The binder covers a helical surface of bacterial tRNA-specific adenosine deaminase, formed by residues near the two ends of the target chain. Aromatic and aliphatic side chains lie among charged and amide groups here, so the surface offers both nonpolar and polar contacts. All structures and outcomes described below come from computational prediction, and none has been tested in the laboratory.

The target sequence is: MTMNHEYFMRAAIQEALKAYDEGEVPVGAVIVKEGIIIGRGYNRMEHLPDATAHAEIIAISAASSRLESWRLDECTIYVTLEPCLMCMGALMQARISSIIYGASDPRAGAVDSHYYAQEIERTYGYYPSVTPEISAHECANLLTTFFEEKRKKEKS

The starting design, a minibinder of 82 residues, is: QSIKDIRVEIHMKAVESLVEMLKEELKEDPGLEEAAKKRLKKEVEDFLEAAEGVDSEVAREAREKVKKAVEEFEEFLKELHQ

The two are predicted to dock like this:
Amino acid sequence: MTMNHEYFMRAAIQEALKAYDEGEVPVGAVIVKEGIIIGRGYNRMEHLPDATAHAEIIAISAASSRLESWRLDECTIYVTLEPCLMCMGALMQARISSIIYGASDPRAGAVDSHYYAQEIERTYGYYPSVTPEISAHECANLLTTFFEEKRKKEKS
Amino acid sequence: QSIKDIRVEIHMKAVESLVEMLKEELKEDPGLEEAAKKRLKKEVEDFLEAAEGVDSEVAREAREKVKKAVEEFEEFLKELHQ
């Protein structure tokens, strides 16, 4: 059971590769209930286009469709980058029970990088469990490689 | 580190992680064996596609690790059948 976090984060990393292949910032997410992946998503902001098309939002929609419910209580999200404030709000709205994330996001991360937890818990009446930095180095490396490739192409 | 090598490593680690998870699932429910084999076959195929034509030391090492993980799973199945 405790080793399952890395297995599911690897599934999220494979979703992130799909974003990479489309030229999108490589963030991926999976939502798990009872050991089964019930929703997948990867970043598609540029391709849709849609400013809200983050991996988490897409995964939430897929999981909700699969369960035929807006509630994702007893579900865990695995996401390769710390959720931003928008996605944290969506996860809270969905009543997610647990958040497992890969790389921290000092710029925009809303779970641990910026101190919103007390206000979020007061607003929503609960707070999910959080496990940070699962496969963090691999998640961060994919992001770094993407931005290095983007910078190299812009210079040519 | 090239994106080709990163992709190969991601898929290699996915095979390794799947093997560990399948071993735990089969200890609890041996009746899932055929489904487990199918899931592993799919993951190995995805690895082979990512590694196709990649001629780096990273890819060579990844092929060895995938081979070792598959052999580990096959040995586990022999023990399960005893």
């Amino acid at each position: 059971m405790t080793m399952n976090h890395e297995y599911f984060m690897r599934a999220a990393i494979q979703e992130a590769l799909k974003a990479y292949d489309e030229g999108e910032v490589p963030v991926g997410a999976v939502i798990v209930k009872e050991g089964i992946i019930i929703g997948r998503g990867y970043n598609r902001m540029e391709h849709l286009p849609d400013a809200t098309a983050h991996a988490e939002i897409i995964a939430i929609s897929a999981a909700s469709s699969r369960l035929e419910s807006w509630r994702l209580d007893e579900c865990t999200i695995y996401v390769t980058l710390e959720p931003c404030l928008m996605c944290m709000g969506a996860l809270m709205q969905a009543r997610i029970s647990s958040i497992i994330y890969g790389a921290s996001d000092p710029r925009a991360g809303a779970v641990d990088s910026h101190y919103y937890a007390q206000e979020i818990e007061r607003t929503y009446g609960y707070y999910p469990s959080v496990t940070p930095e699962i496969s963090a180095h691999e998640c961060a490396n994919l992001l770094t490689t993407f931005f290095e490739e983007k910078r190299k192409k812009e210079k040519s | 580190q090239s994106i080709k090598d990163i992709r190969v490593e991601i898929h290699m680690k996915a095979v390794e992680s799947l093997v560990e998870m399948l071993k735990e699932e089969l200890k609890e429910d041996p009746g899932l064996e055929e489904a487990a084999k199918k899931r592993l076959k799919k993951e190995v195929e995805d690895f082979l596609e990512a590694a196709e034509g990649v001629d780096s030391e990273v890819a060579r090492e990844a092929r060895e690790k995938v081979k070792k993980a598959v052999e580990e799973f096959e040995e586990f199945l022999k023990e399960l059948h005893q």

The binder meets the target mainly through its first helix. Each candidate is built on the best design so far, the incumbent, and compared with it. Substitutions always refer to the binder, and target residues are identified as such.

The first candidate, I10V, shortens an isoleucine that rests against target I13 and L17. Predicted affinity is essentially unchanged, and the starting design remains the incumbent. Valine reaches the same residues, which suggests that the extra carbon of isoleucine adds little. Elsewhere, the hydrogen bond from binder R39 to target Y7 disappears.

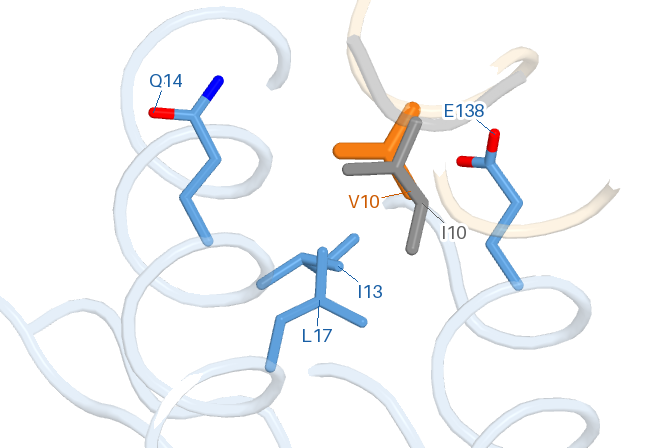
The I10V substitution, with the old side chain in gray, the new one in orange, and target I13, Q14, L17 and E138 in blue. Dashes in these pictures mark polar contacts in a single prediction; some don't hold up in repeat predictions, and the text doesn't count them.

R7P+S17V replaces an arginine that forms a salt bridge with target D21 and a serine that lies against target Y7. The pair is predicted to bind far worse. The binder cannot be placed reliably, so its new contacts are unknown. Proline removes the charge and lacks the backbone hydrogen that a helix needs, making it a plausible cause, although valine may contribute.

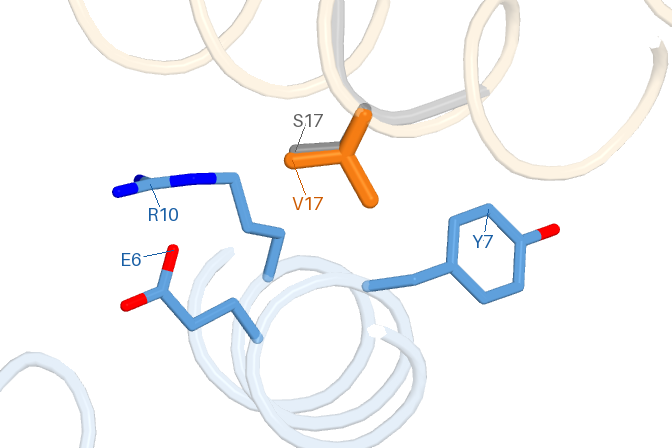
S17V near target E6, Y7 and R10, with the variant superimposed on the earlier design's pose.

K13E reverses the charge of a lysine that contacts target R10 and E138, forming a salt bridge with the glutamate while sitting close to the arginine's like charge. The substitution is computed to be unfavorable. The new glutamate pairs with target R10 but now faces the negative charge of target E138. Of these mirrored arrangements, the one with lysine appears to be worth more.

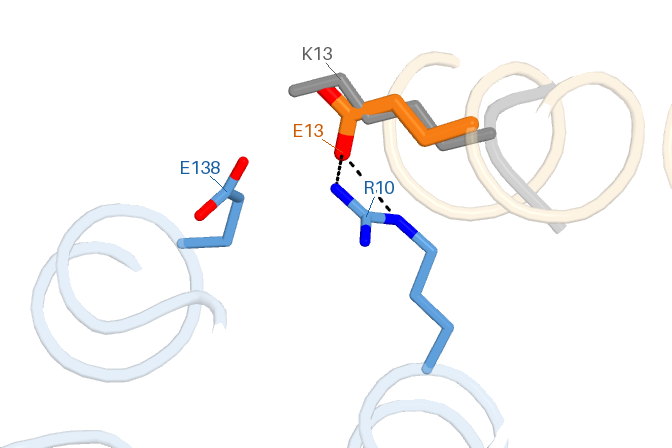
K13E beside target R10 and E138.

In I6M+A14S, the outgoing isoleucine contacts target T145, while the alanine only grazes target R10 and Q14. Predicted affinity increases greatly, and this candidate becomes the incumbent. Methionine lies against target N141 and L142, and serine forms a hydrogen bond with target Q14. Neighboring contacts also shift: binder I10 moves from target L17 to R10, binder S17 gains a hydrogen bond to that arginine, and the charge of binder K13 no longer sits close to it. A flexible nonpolar chain and a small hydroxyl group may let the helix seat better, but their contributions cannot be separated.

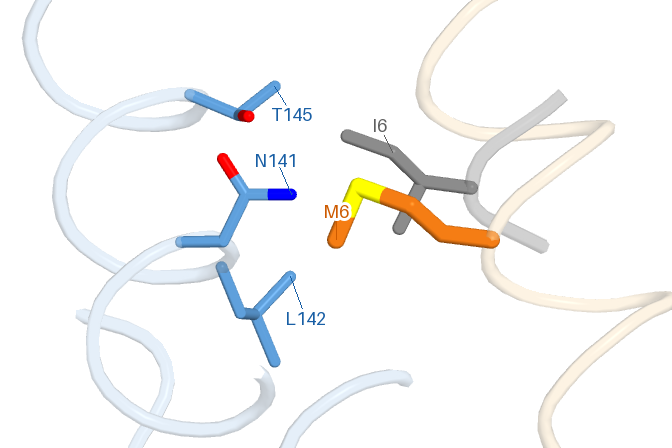
I6M with target N141, L142 and T145.

E25N alters a glutamate farther along the first helix that has no persistent contact with the target. This candidate underperforms in silico. Asparagine makes no lasting contact either, so the interface does not explain the result. Its weaker tendency to form a helix is one possibility.

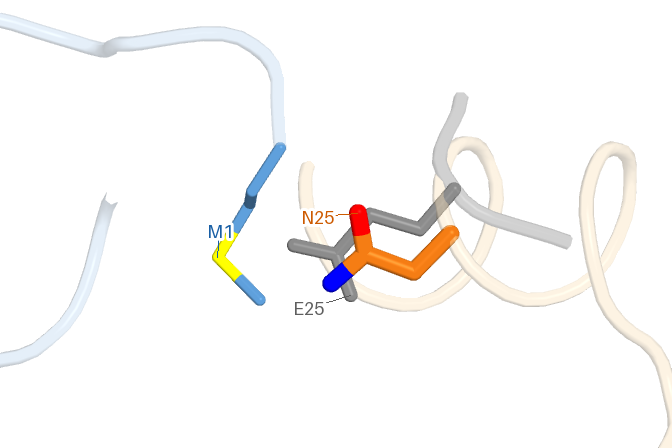
E25N shown with target M1.

M21G removes a side chain that leans on target N4 and Y7. The change is predicted to impair binding severely. Glycine makes only glancing contact with target T2 and M3. The likely cost is the loss of nonpolar packing against the aromatic ring, perhaps compounded by a more flexible helix.

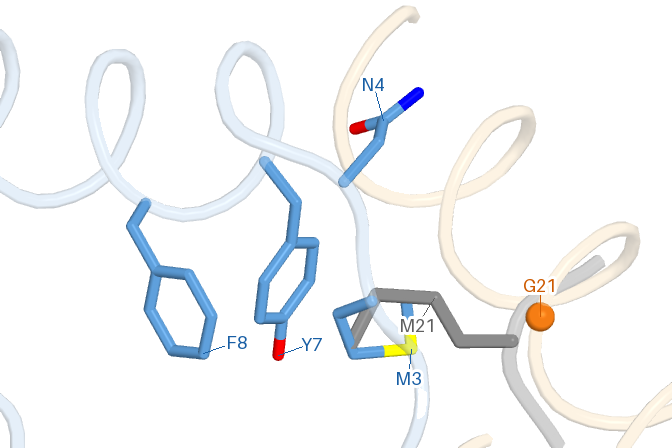
M21G among target M3, N4, Y7 and F8.

L18M exchanges another neighbor of target Y7, a leucine, for an unbranched residue of similar size. Predicted affinity decreases. Methionine still touches the tyrosine, so no lost contact accounts for the difference; the branched, less flexible leucine may simply fit the ring better.

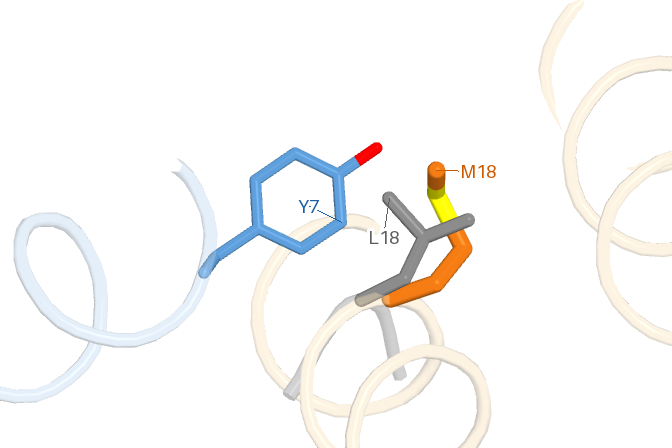
L18M next to target Y7.

L18A cuts the same leucine, which sits against target Y7, back to a methyl group. This is computed to be strongly unfavorable. Alanine scarcely reaches the ring, and binder I10 loses its contact with target R10. Taken with the milder effect of methionine, this suggests that both nonpolar bulk and shape matter at position 18.

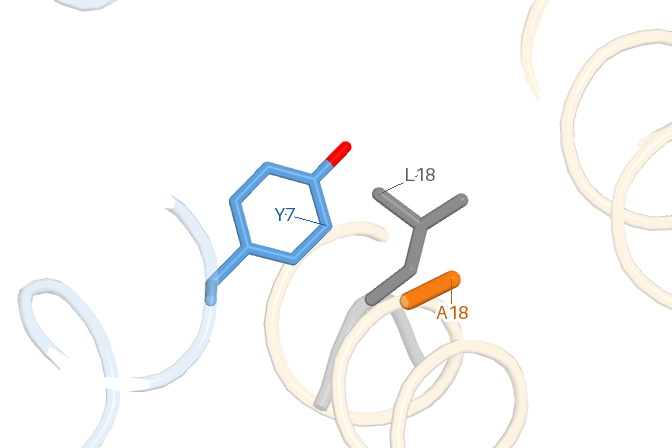
L18A next to target Y7.

S14A+L18A combines that truncation beside target Y7 with removal of the hydroxyl that bonds to target Q14. The candidate is predicted to bind much worse. Both alanines merely brush the target, binder S17 loses its hydrogen bond to target R10, and binder I10 slips from that arginine back to target L17. Because L18A is already very costly alone, the result says little about the serine.

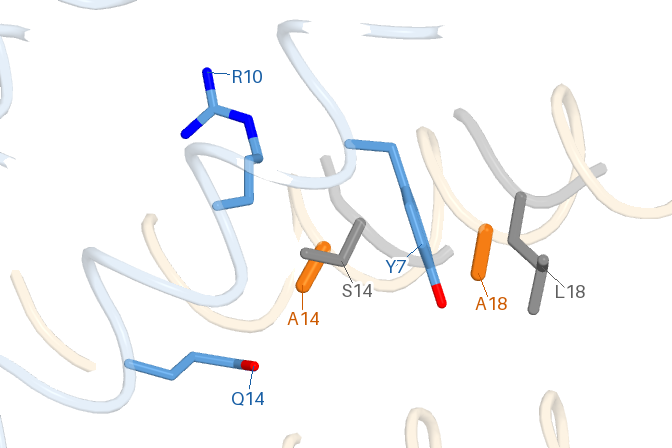
S14A+L18A with target Y7, R10 and Q14.

S14A+L18F again changes the serine bonded to target Q14, this time while enlarging the leucine on target Y7. It underperforms in silico by a wide margin. Phenylalanine keeps contact with the tyrosine, but alanine cannot form the serine's hydrogen bond. Binder H11 bonds to target Q14 instead, and binder I10 shifts from target R10 to L17. The missing hydroxyl, an ill-fitting ring, or both could be responsible.

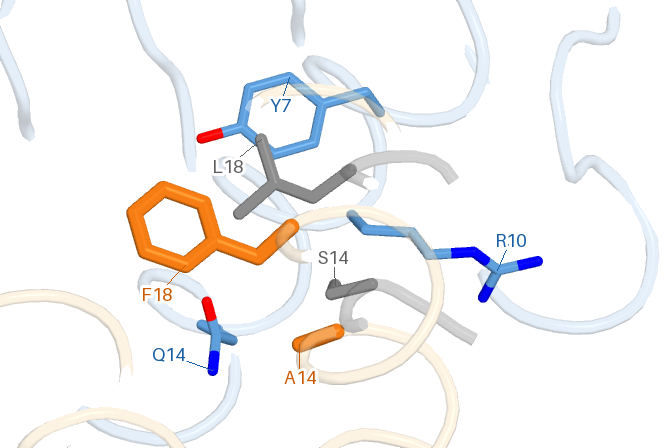
S14A+L18F with target Y7, R10 and Q14.

I3K acts near the start of the first helix, where isoleucine lies against target Y20. Predicted affinity decreases sharply, and no dependable binding geometry emerges. The nonpolar contact with the tyrosine probably anchors this end of the helix, a role that a charged, flexible lysine would fill poorly.

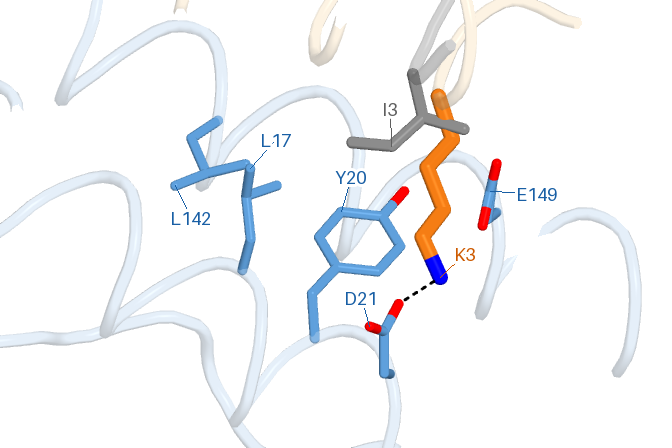
I3K with target L17, Y20, D21, L142 and E149.

K13W puts a large aromatic group in place of the lysine that touches target R10 and pairs with target E138. The substitution is predicted to impair binding greatly. Tryptophan contacts both residues but cannot form a salt bridge, and binder I10 trades target R10 for L17. Added surface seems not to make up for the positive charge.

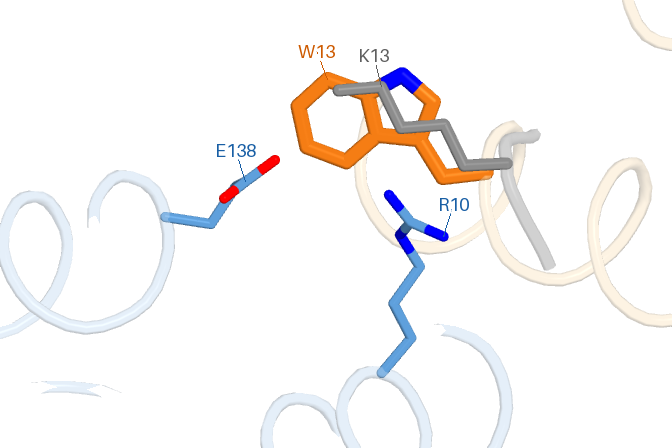
K13W beside target R10 and E138.

R7Q+E20L changes the arginine that lies along target L17 and pairs with target D21, together with a glutamate that touches target M3. The combination is computed to be highly unfavorable. Glutamine retains the contact with target L17, and leucine that with target M3, but the salt bridge is gone. Its loss is the simplest explanation, though an effect of E20L cannot be excluded.

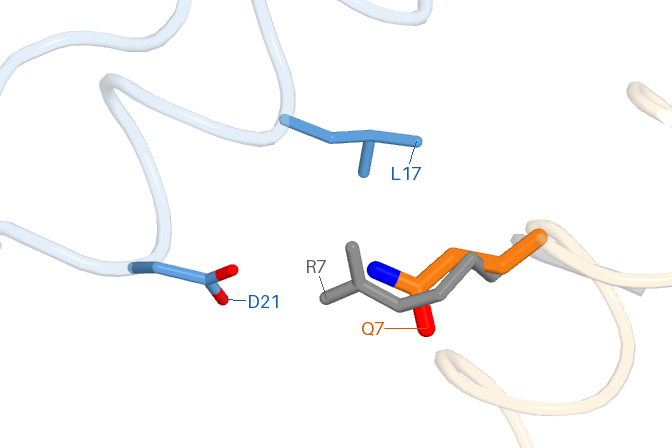
R7Q with target L17 and D21.

R7P+S14Q replaces the same arginine, the partner of target L17 and D21, and the serine bonded to target Q14. This candidate is predicted to bind far worse. Its placement is too uncertain for contacts to be assigned. The resemblance to R7P+S17V points toward disruption of the helix by proline, but glutamine may also be too large for the serine's place.

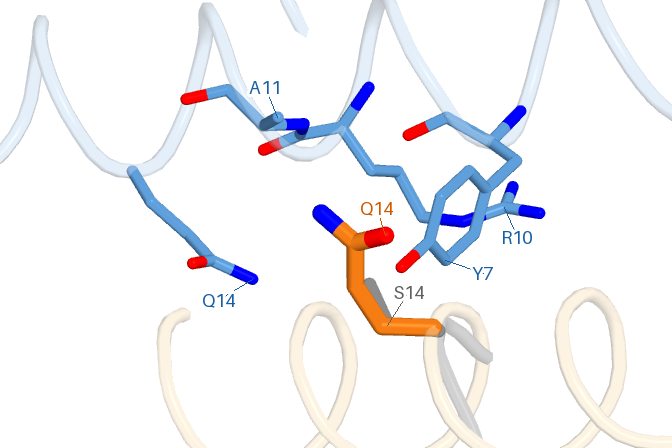
S14Q near target Y7, R10, A11 and Q14, with the variant superimposed on the earlier design's pose.

H11Y swaps one ring for another where histidine rests on target Q14. The substitution is predicted to improve binding, and it joins I6M+A14S in the incumbent. Tyrosine rests on the same glutamine, so no new partner explains the gain. Its larger ring may cover that side chain more fully.

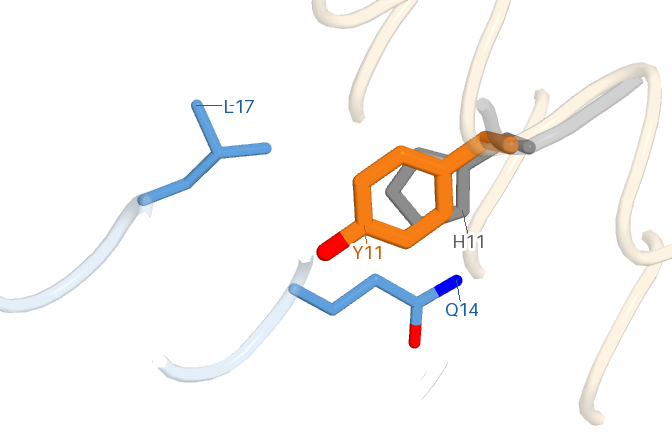
H11Y with target Q14 and L17.

K13N+E20Q introduces amides in place of the lysine that contacts target R10 and E138 and of a glutamate that, in the new incumbent, has no stable partner on the target. Predicted affinity decreases steeply. Asparagine stays against target R10 without the salt bridge to target E138, and glutamine just skims target N4. Binder I10 moves from target R10 to L17, and binder E43, on the second helix, loses a hydrogen bond to target Y7. The lost lysine charge is a likely cause, given the single substitutions at that position, but it is not isolated here.

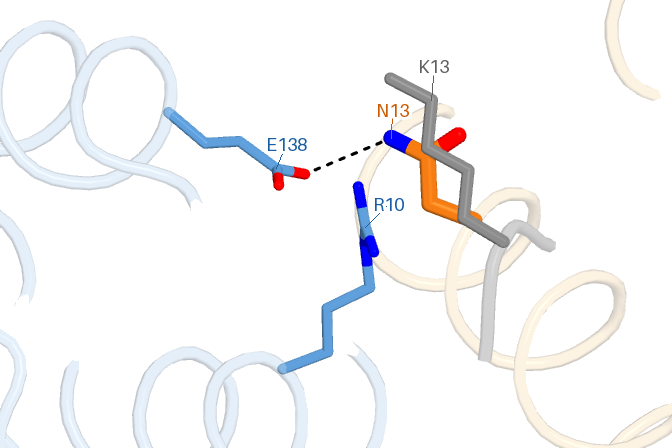
K13N beside target R10 and E138.

I10N places a polar residue where isoleucine now touches target R10, I13 and E138. The candidate performs about as well as the incumbent in silico and is not carried forward. Asparagine stays against target R10 and I13 and forms hydrogen bonds with the arginine, including its backbone. Meanwhile, binder S14 and S17 lose their hydrogen bonds to target Q14 and R10, respectively, and the charge of binder K13 again approaches the arginine. These gains and losses may roughly cancel.

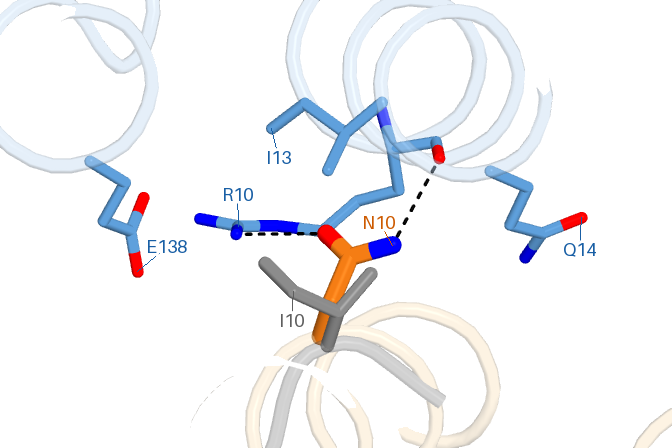
I10N among target R10, I13, Q14 and E138.

K13D+E20L substitutes an acid for the lysine between target R10 and E138, and a leucine for the glutamate that lacks a steady contact. It is predicted to bind worse. Aspartate forms a salt bridge with target R10 and leucine reaches target M3, but the bridge to target E138 is lost, and binder I10 no longer touches target R10 or E138. As with K13E, pairing with the arginine appears an inadequate exchange, although the leucine's share is unknown.

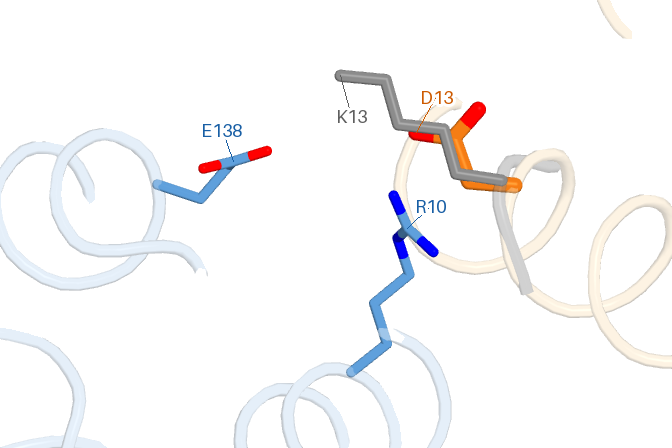
K13D beside target R10 and E138.

The best design overall carries I6M+H11Y+A14S. It is predicted to bind far better than the starting design, and its interface is modeled with confidence.

Its sequence is: QSIKDMRVEIYMKSVESLVEMLKEELKEDPGLEEAAKKRLKKEVEDFLEAAEGVDSEVAREAREKVKKAVEEFEEFLKELHQ

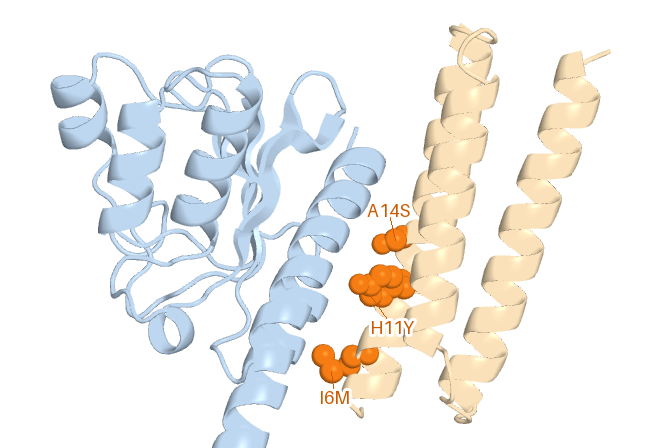
The final complex, with the target in pale blue, the binder in pale orange, and the side chains of I6M+H11Y+A14S as orange spheres.

The predictions favor an unbroken helix with nonpolar anchors at both ends of the site. At one end, binder I3 meets target Y20. At the other, binder L18 and M21 gather around target Y7, with leucine preferred to methionine or alanine at position 18. Between these anchors, positive side chains are favored at binder positions 7 and 13, opposite target D21 and E138. The evidence is firmer for position 13, since position 7 is never changed alone.

Near target Q14, the predictions favor tyrosine at binder position 11. They also favor, as a pair, a small hydrogen-bonding serine at position 14 and a methionine at position 6 that reaches target N141, L142 and T145. Binder position 10 is more tolerant, accepting valine or asparagine with little computed change. The changes to avoid are proline or glycine within the contact helix, truncation of the residues around target Y7, lysine against target Y20, and loss of the positive charges facing the target's acids.